The starting design is a nanobody (VHH) modelled against a bacterial helix-hairpin-helix domain-containing protein. All the structures and outcomes that follow are computed predictions, plausible but not checked by experiment.

Target sequence: MHTISGRRNHRGAVKAKRSRPPEELQNIPGVGPSLARDLTDLGYDRVSQLRGSDPEQMYQKLCALRGEHIDRCVLYVFRCAVYFAGNSVHDPELLKWWNWKDAK

Starting nanobody: QVQLVESGGGLVQAGGSLRLSCAASGFTSPPSYLAWYRQAPGKEREWVAAIGVFPRRIKYADSVKGRFTISRDNAKNTVYLQMNSLKPEDTAVYYCYVVTHLQYWGQGTQVTVSA

Backbone model:
């Protein structure tokens, strides 16, 4: 059993619909408990649900949801996350989220 | 517009060779990463080989080391994949992948390796 939330006020792992995404989502490079919660708030429960997502849209939606500017490094983590979810064999360099920053 | 045009796929017997090409055009920033990925029927896409530019490095997935060689012609903005000693397990759609400030995927070229 698990999380209590809510609207479920931080948790609510009940029978019908369990909310345990922080653990699986934390397998994504650069995703700790806070970002896993952010991904849950964006509607992602599982890594596979990130496939085909647009990291720019994810970042913009998160900024809107929080009502504040979010550090651009979060966008880089989202780019890495979509790459991670979309491939079964990865180039290790692309699992380093800082390599997803804009080129200059 | 950015374009990635793959070519060189086809049907080949096991033990044979193919050379894939990916001509890249329309970029306003130089590529920092060029790679080949592949997707077999019913499987998820997997990385095959890559060239990083800064720093320059060439790496291969374990399944293709010693058989495949990635290379690049900077003057032509073209990346190549020389595939030798092909196996039926190499059957897949092969995709070119290029990163600048954005990431781009090609449409893919089919490689079929018959026993």
């Amino acid at each position: 059993m698990h999380t209590i939330s809510g609207r479920r006020n931080h948790r609510g792992a009940v029978k019908a619909k369990r909310s345990r995404p922080p653990e699986e989502l934390q397998n994504i490079p650069g995703v700790g408990p806070s970002l896993a919660r952010d991904l849950t708030d964006l509607g992602y429960d599982r890594v596979s649900q990130l496939r085909g997502s647009d990291p720019e849209q994810m970042y913009q939606k998160l900024c809107a949801l929080r009502g504040e500017h979010i550090d651009r490094c979060v966008l880089y983590v989202f780019r890495c996350a979509v790459y991670f979810a979309g491939n079964s064999v990865h180039d290790p360099e692309l699992l380093k989220w800082w390599n997803w920053k804009d080129a200059k | 517009q950015v374009q990635l045009v793959e070519s060189g796929g086809g049907l080949v017997q096991a033990g044979g060779s193919l050379r894939l090409s990916c001509a890249a055009s329309g970029f306003t920033s130089p590529p920092s990463y060029l790679a080949w990925y592949r997707q077999a029927p019913g499987k998820e896409r997997e990385w095959v080989a890559a060239i990083g530019v800064f720093p320059r490095r060439i790496k291969y997935a374990d399944s293709v080391k010693g058989r495949f060689t990635i290379s690049r012609d900077n003057a032509k903005n073209t990346v190549y994949l020389q595939m030798n000693s092909l196996k039926p397990e190499d059957t897949a759609v092969y995709y070119c992948y290029v990163v600048t400030h954005l990431q781009y995927w090609g449409q893919g070229t089919q490689v079929t390796v018959s026993a």

Residues are numbered sequentially along each chain, not by an antibody scheme, and mutations are always in the binder.

The nanobody leans on the target with its framework. Binder R45 and W47 form backbone hydrogen bonds with S88 and V89 in a target loop, binder Y37 hydrogen-bonds to target Y83, and binder E44 makes a salt bridge with target R51. From the binder's CDR loops, Y33 hydrogen-bonds to target D91, R57 forms a salt bridge with that same aspartate, and Q103 rests against target W100.

Each step is compared with the best design so far, called the reference.

## Step 1: CDR1 and CDR2

How does a variant with Y33V, R57K and K59R fare against the starting design? It is predicted to fare far better, and becomes the reference.

Binder K59 had no steady contact, but R59 takes over the salt bridge to target D91 and lies against target E93. Position 57, now lysine, pairs with E93 instead, despite the nearby positive charge of target K96. The small V33 gives up tyrosine's hydrogen bond to D91, while binder H101 gains contact with target R79 and D102. Giving each acid a positive partner plausibly helps, though the mutations are not separated here.

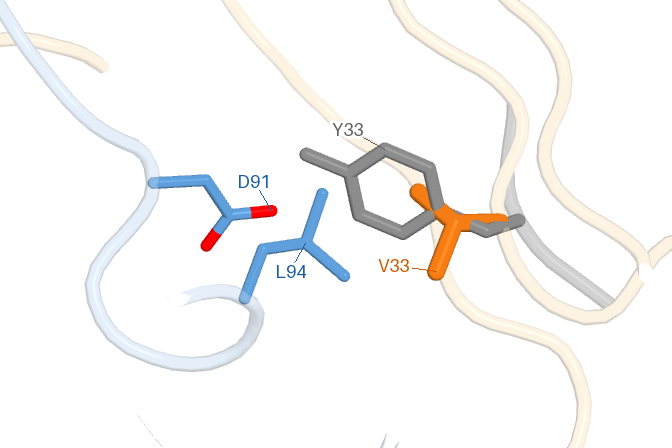
Y33V beside target D91 and L94, with the old side chain gray, the new one orange and target residues blue. Each close-up shows one of several predicted models, with close polar atoms joined by dashes; a bond that most other predictions lack is treated as absent in the text.

## Step 2: Positions 29, 57 and 97

Suppose S29D, K57T and Y97I are introduced: what happens to binding? It would probably weaken sharply.

The variant cannot be placed reliably on the target. In the reference, binder S29 grazes target A103, K57 pairs with target E93, and Y97 lies against target Y83 and L94. Threonine cannot keep the charge pair and isoleucine has less reach than tyrosine, so either could contribute.

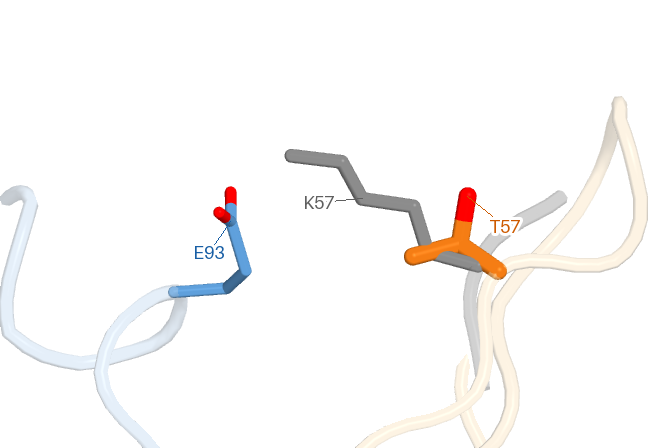
K57T near target E93, with the variant overlaid on the reference pose.

## Step 3: Positions 29, 57 and 102

Is the S29E, K57Y and L102F variant a stronger binder? No, it is predicted to be much weaker.

Again no dependable binding arrangement emerges. Tyrosine removes the positive charge facing target E93, phenylalanine enlarges the side chain that touches target E56, and glutamate adds an acid near target A103. Their shares of the damage are unknown.

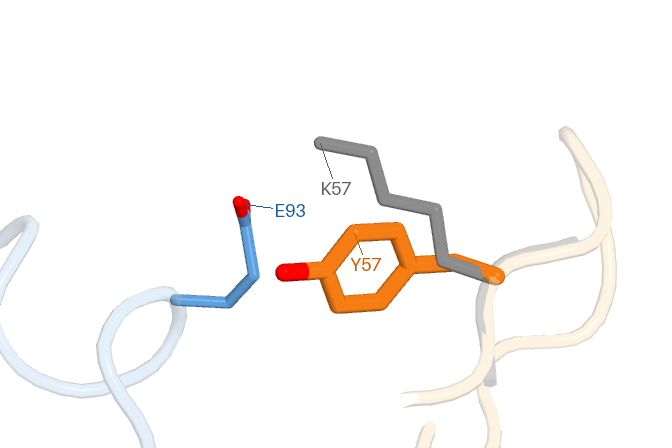
K57Y and target E93, shown in the reference pose.

## Step 4: Positions 29, 59 and 97

How do S29D, R59F and Y97N compare with the reference? Together they fare worse in the prediction.

Binder F59 still touches target E93 but cannot form the salt bridge to target D91, and binder K57 loses its bridge to E93. The short, polar N97 lets go of target Y83 and L94. New packing, of binder D29 on target A103 and binder Q103 on target Y83, apparently does not compensate.

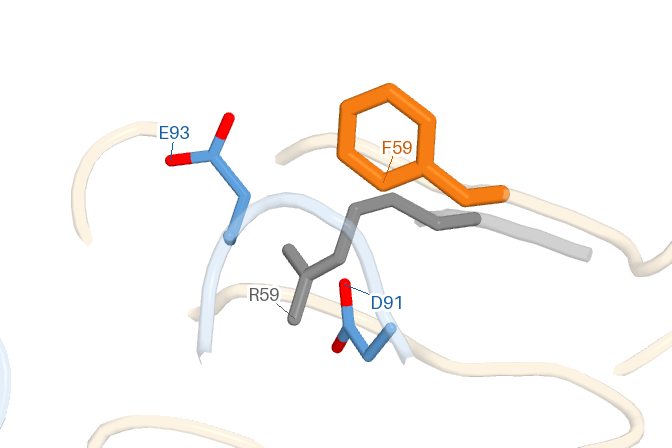
R59F beside target D91 and E93.

## Step 5: Positions 56, 101 and 102

What would R56G, H101Y and L102Q do to binding? It would likely improve, and all three are carried forward.

Like the histidine before it, binder Y101 has a backbone hydrogen bond with target R79 and lies against target R79 and D102. Its larger ring may cover them better. Binder Q102 eases away from target E56, position 56 makes no steady contact in either form, and binder V53 gains contact with target E93. No single mutation can be credited.

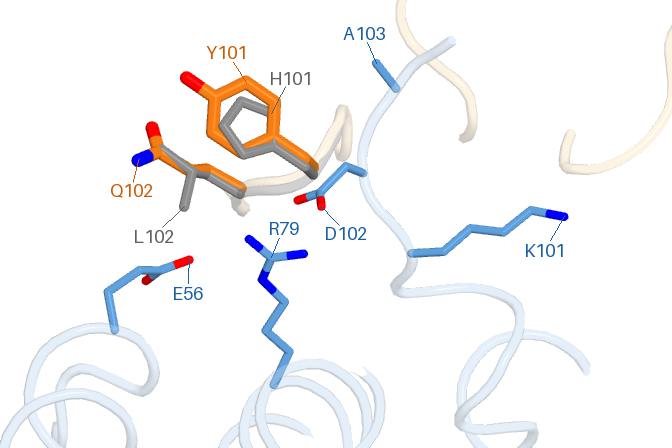
H101Y and L102Q with target E56, R79, K101, D102 and A103.

## Step 6: Positions 29, 50 and 57

Do S29G, A50M and K57E make a stronger binder? No, the expected binding is far weaker.

With no trustworthy pose, the explanation must come from the reference. There, binder K57 pairs with target E93, so glutamate would turn attraction into repulsion. Methionine may also crowd target D91, which binder A50 only brushes, and glycine may loosen CDR1.

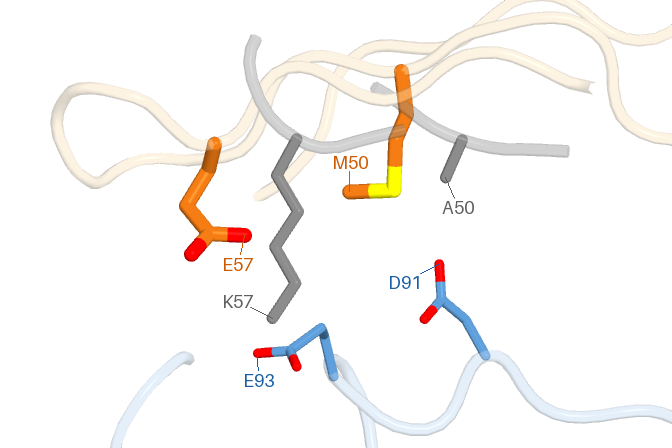
K57E and A50M near target D91 and E93.

## Step 7: Positions 50, 59 and 99

How does the variant with A50H, R59Y and V99M fare? It is predicted to fare far worse, and its placement is uncertain.

Tyrosine cannot replace the charge that binder R59 offers target D91, and histidine adds bulk beside the same aspartate. Methionine lengthens the side chain resting on target W100. Disruption around D91 is a reasonable suspect.

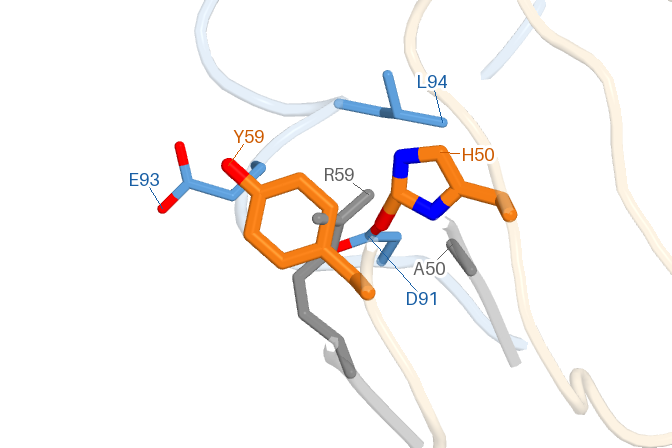
R59Y and A50H with target D91, E93 and L94.

## Step 8: Within CDR2

Suppose the binder takes A50L, V53P and R59Q: how does binding respond? It would probably become much weaker.

The variant finds no convincing pose. Glutamine can hydrogen-bond but lacks arginine's charge for target D91, and leucine needs more room than alanine. Proline may reshape the loop where binder V53 meets target E93 and N99.

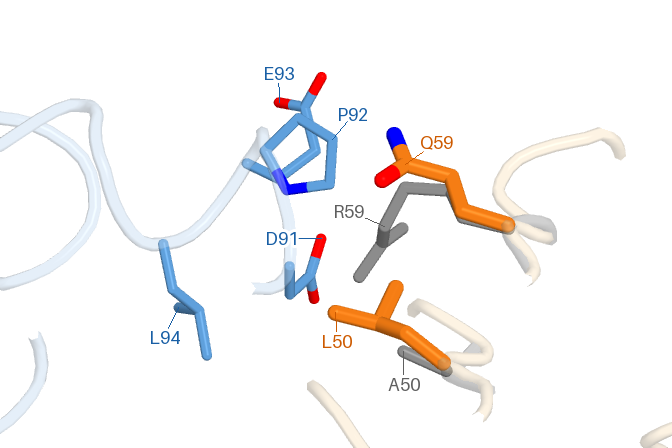
R59Q and A50L overlaid on the reference pose, beside target D91, P92, E93 and L94.

## Step 9: Position 33 alone

Is the V33Y variant a stronger binder? No, restoring the original tyrosine weakens predicted binding.

Binder V33 touches target L94, and Y33 keeps that contact while regaining its hydrogen bond to target D91. Binder Q103 also settles against target W100. However, binder V53 and K57 stop packing against target E93, and binder R45 loses a hydrogen bond to the backbone of target G86. The large ring may shift the overall fit, so an added hydrogen bond need not mean a better design.

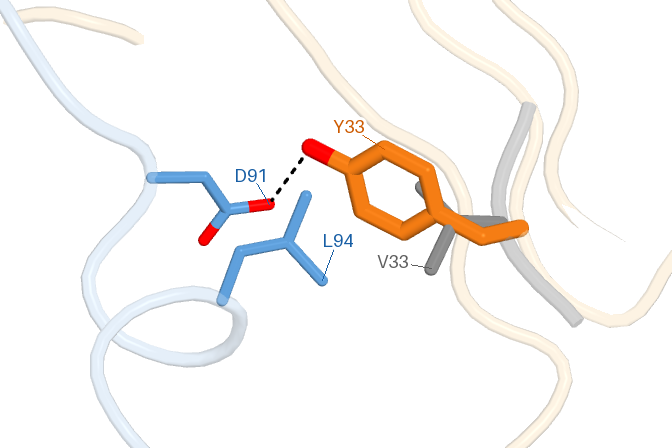
V33Y beside target D91 and L94.

## Step 10: Position 103 alone

How does Q103I fare against the reference? Its computed binding is worse.

Binder Q103 lightly touches target V82, Y83 and W100, whereas isoleucine packs against W100 alone. A hydrophobic side chain beside tryptophan looks reasonable, and these contacts do not explain the decline.

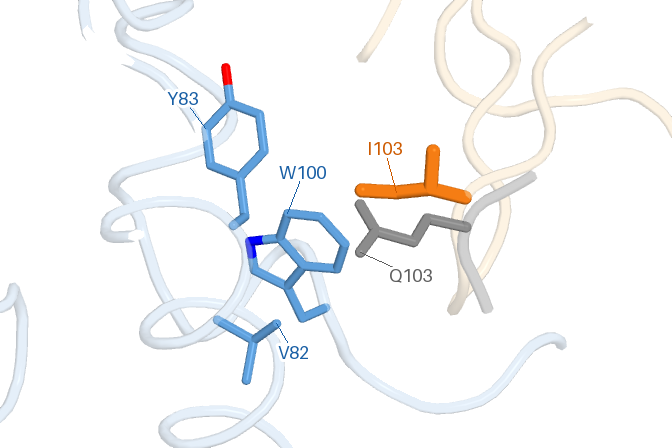
Q103I with target V82, Y83 and W100.

## Step 11: Positions 29, 53 and 97

What happens if S29A, V53L and Y97W go in together? Predicted binding changes little, and the reference stays.

Binder A29 and L53 keep their predecessors' contacts. W97 retains target Y83 and L94 and also reaches target W100, as does binder Q103. Meanwhile binder K57 loses its salt bridge to target E93, and binder Y101 leaves target D102. The gains and losses may cancel.

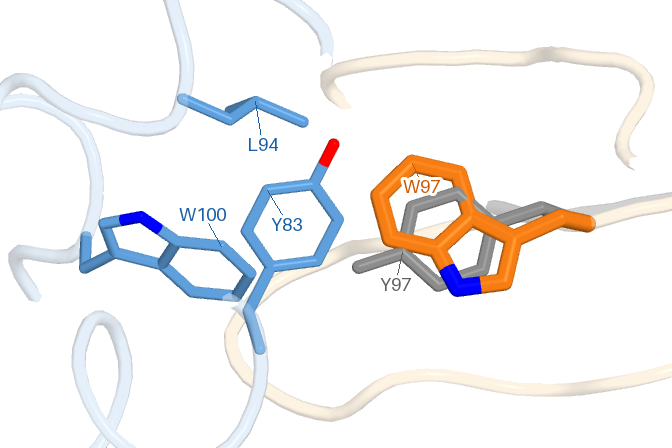
Y97W among target Y83, L94 and W100.

## Step 12: Positions 59, 101 and 102

Does the R59I, Y101W and Q102Y variant bind more strongly? No, it is expected to bind far more weakly.

No reliable complex is obtained. Isoleucine leaves target D91 without its charged partner, a plausible cause. The bulkier CDR3 residues, near target R79 and E56, cannot be judged separately in this step.

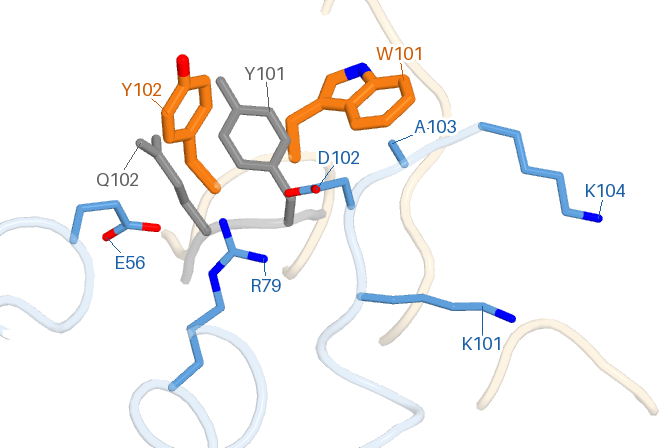
Y101W and Q102Y in the reference pose, near target E56, R79 and K101 through K104.

## Step 13: Positions 53, 59 and 101

How does the combination of V53L, R59K and Y101S fare? Far worse, by prediction, and without a settled pose.

Serine removes the ring lying against target R79 and D102. Lysine keeps the positive charge but lacks arginine's reach and forked tip, and it made no steady contact from position 59 in the starting design. Both are likelier causes than V53L, which was part of a tolerated variant in step 11.

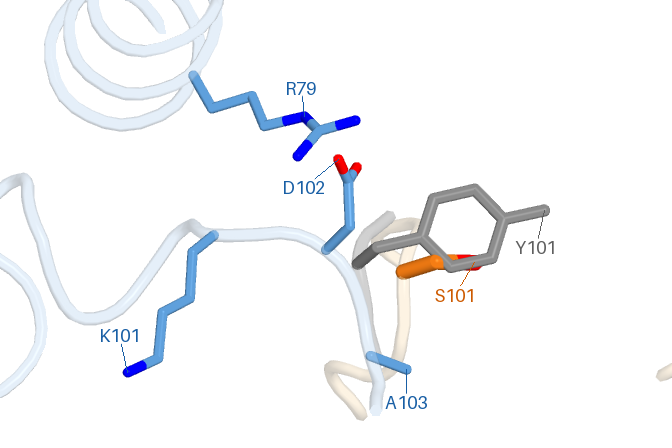
Y101S overlaid on the reference pose, with target R79, K101, D102 and A103.

## Step 14: Positions 33, 97 and 101

Suppose V33I, Y97R and Y101F are introduced: what follows? Binding would probably weaken.

Binder I33 and R97 both lose contact with target L94, which binder V99 now touches, and R97 only skims target Y83 and W100. A charge may suit this nonpolar patch poorly. Binder F101 stays against target R79, but loses the backbone hydrogen bond and trades target D102 for A103.

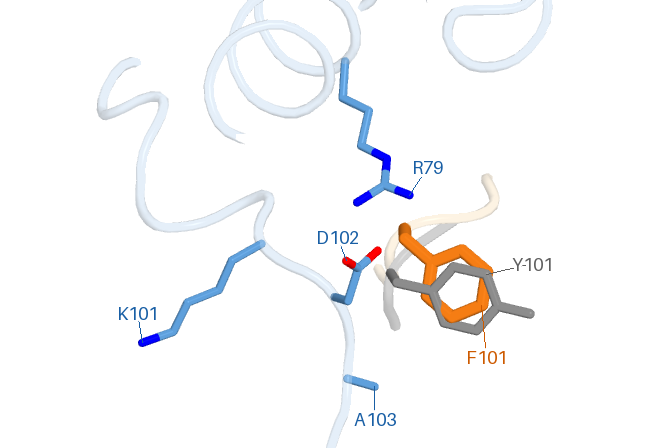
Y101F beside target R79, K101, D102 and A103.

## Step 15: Position 97 alone

Is the Y97M variant a stronger binder? Yes, it is predicted to be stronger, and it becomes the reference.

Methionine keeps the contact with target Y83 and gives up target L94. Binder V99 now covers L94, and binder Q103 packs against target W100. A slim, flexible, nonpolar side chain may let its neighbours settle closer. The contacts with target G86 and E93 that vanished in step 9 vanish here too, so their loss alone is unlikely to explain that earlier decline.

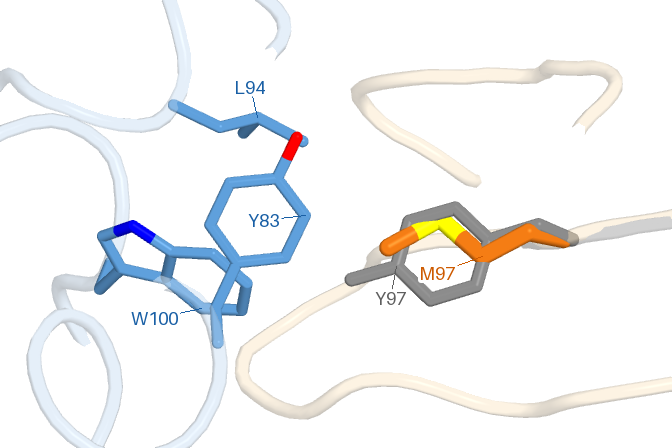
Y97M among target Y83, L94 and W100.

## Step 16: Position 99 alone

How does V99E compare with the reference? It is modelled as far worse, with no dependable placement.

Binder V99 sits against target L94 and W100. Glutamate would bring a charge into this hydrophobic contact, where shedding its surrounding water is costly. That mechanism is an inference, but the outcome belongs to this mutation alone.

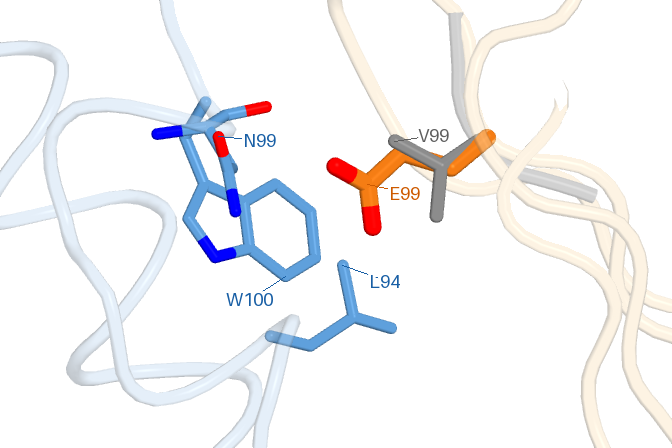
V99E shown in the reference pose, near target L94, N99 and W100.

## Step 17: CDR2 and CDR3

What would R59P, Y101A and Q102T do to binding? It would likely fall steeply.

The pose is again unresolved. Proline removes the salt bridge to target D91 and constrains the backbone, while alanine strips away the ring against target R79 and D102. Binder Q102 only grazes target W100, so its replacement may matter less.

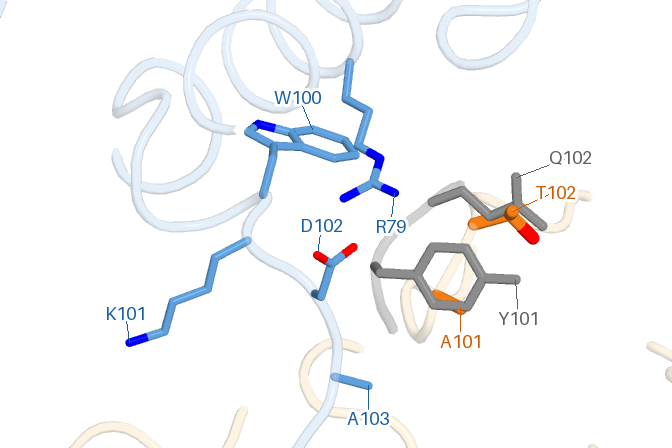
Y101A and Q102T overlaid on the reference pose, with target R79 and W100 through A103.

## Step 18: Position 101 alone

Does Y101W make a stronger binder? No, it is predicted to bind about as well, and tyrosine is kept.

Tryptophan preserves the backbone hydrogen bond with target R79 and the packing against target R79 and D102. Either large ring seems to serve, which suggests that the collapse in step 12 owes more to R59I or Q102Y.

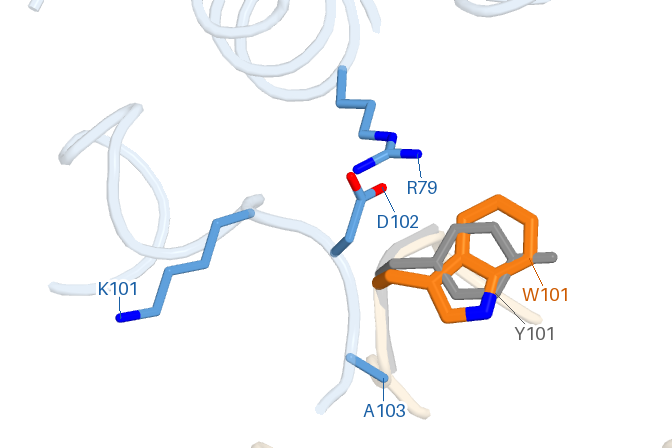
Y101W beside target R79, K101, D102 and A103.

## Step 19: Position 53 alone

How does V53Y fare against the reference? About equally in the prediction, so valine stays.

In this design, neither valine nor tyrosine at binder position 53 makes steady contact with the target, which probably explains the indifference to size.

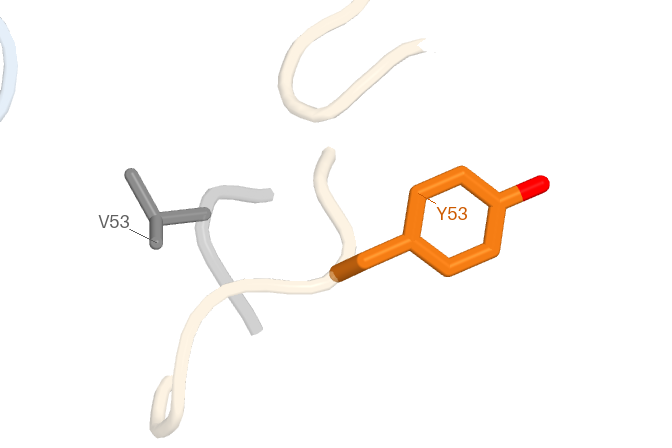
V53Y, with the earlier binder overlaid on the new pose and no target residue near enough to draw.

## What the target wants from a binder

The best design is the reference from step 15, predicted to be far better than the start and to have a confidently placed interface. It carries Y33V, R56G, R57K, K59R, Y97M, H101Y and L102Q.

Final nanobody: QVQLVESGGGLVQAGGSLRLSCAASGFTSPPSVLAWYRQAPGKEREWVAAIGVFPGKIRYADSVKGRFTISRDNAKNTVYLQMNSLKPEDTAVYYCMVVTYQQYWGQGTQVTVSA

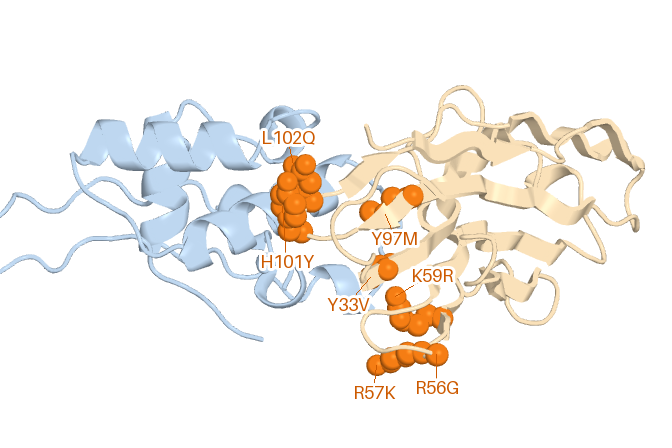
The final complex, with the target pale blue, the binder pale orange and side chains that differ from the start as orange spheres.

The modelled interface rests on the framework. Binder R45 and W47 bond to the backbone of target S88 and V89, flanked by binder Y37 at target Y83 and binder E44 at target R51. These positions are never mutated, so their alternatives are untested.

Opposite target D91 and E93, the predictions favor positive side chains: arginine at binder position 59 and lysine at 57. Every variant replacing either fares worse, though always alongside other mutations. Nearby, valine is favored over tyrosine at binder position 33, and alanine is the safer choice at 50.

In CDR3, the predictions favor methionine at 97 against target Y83, nonpolar valine at 99 against target L94 and W100, tyrosine or tryptophan at 101 against target R79 and D102, and glutamine over isoleucine at 103. They argue most clearly against an acid at binder position 99. More tentatively, because the evidence comes from combined mutations, they discourage bulk at 50, asparagine or arginine at 97, and small side chains at 101.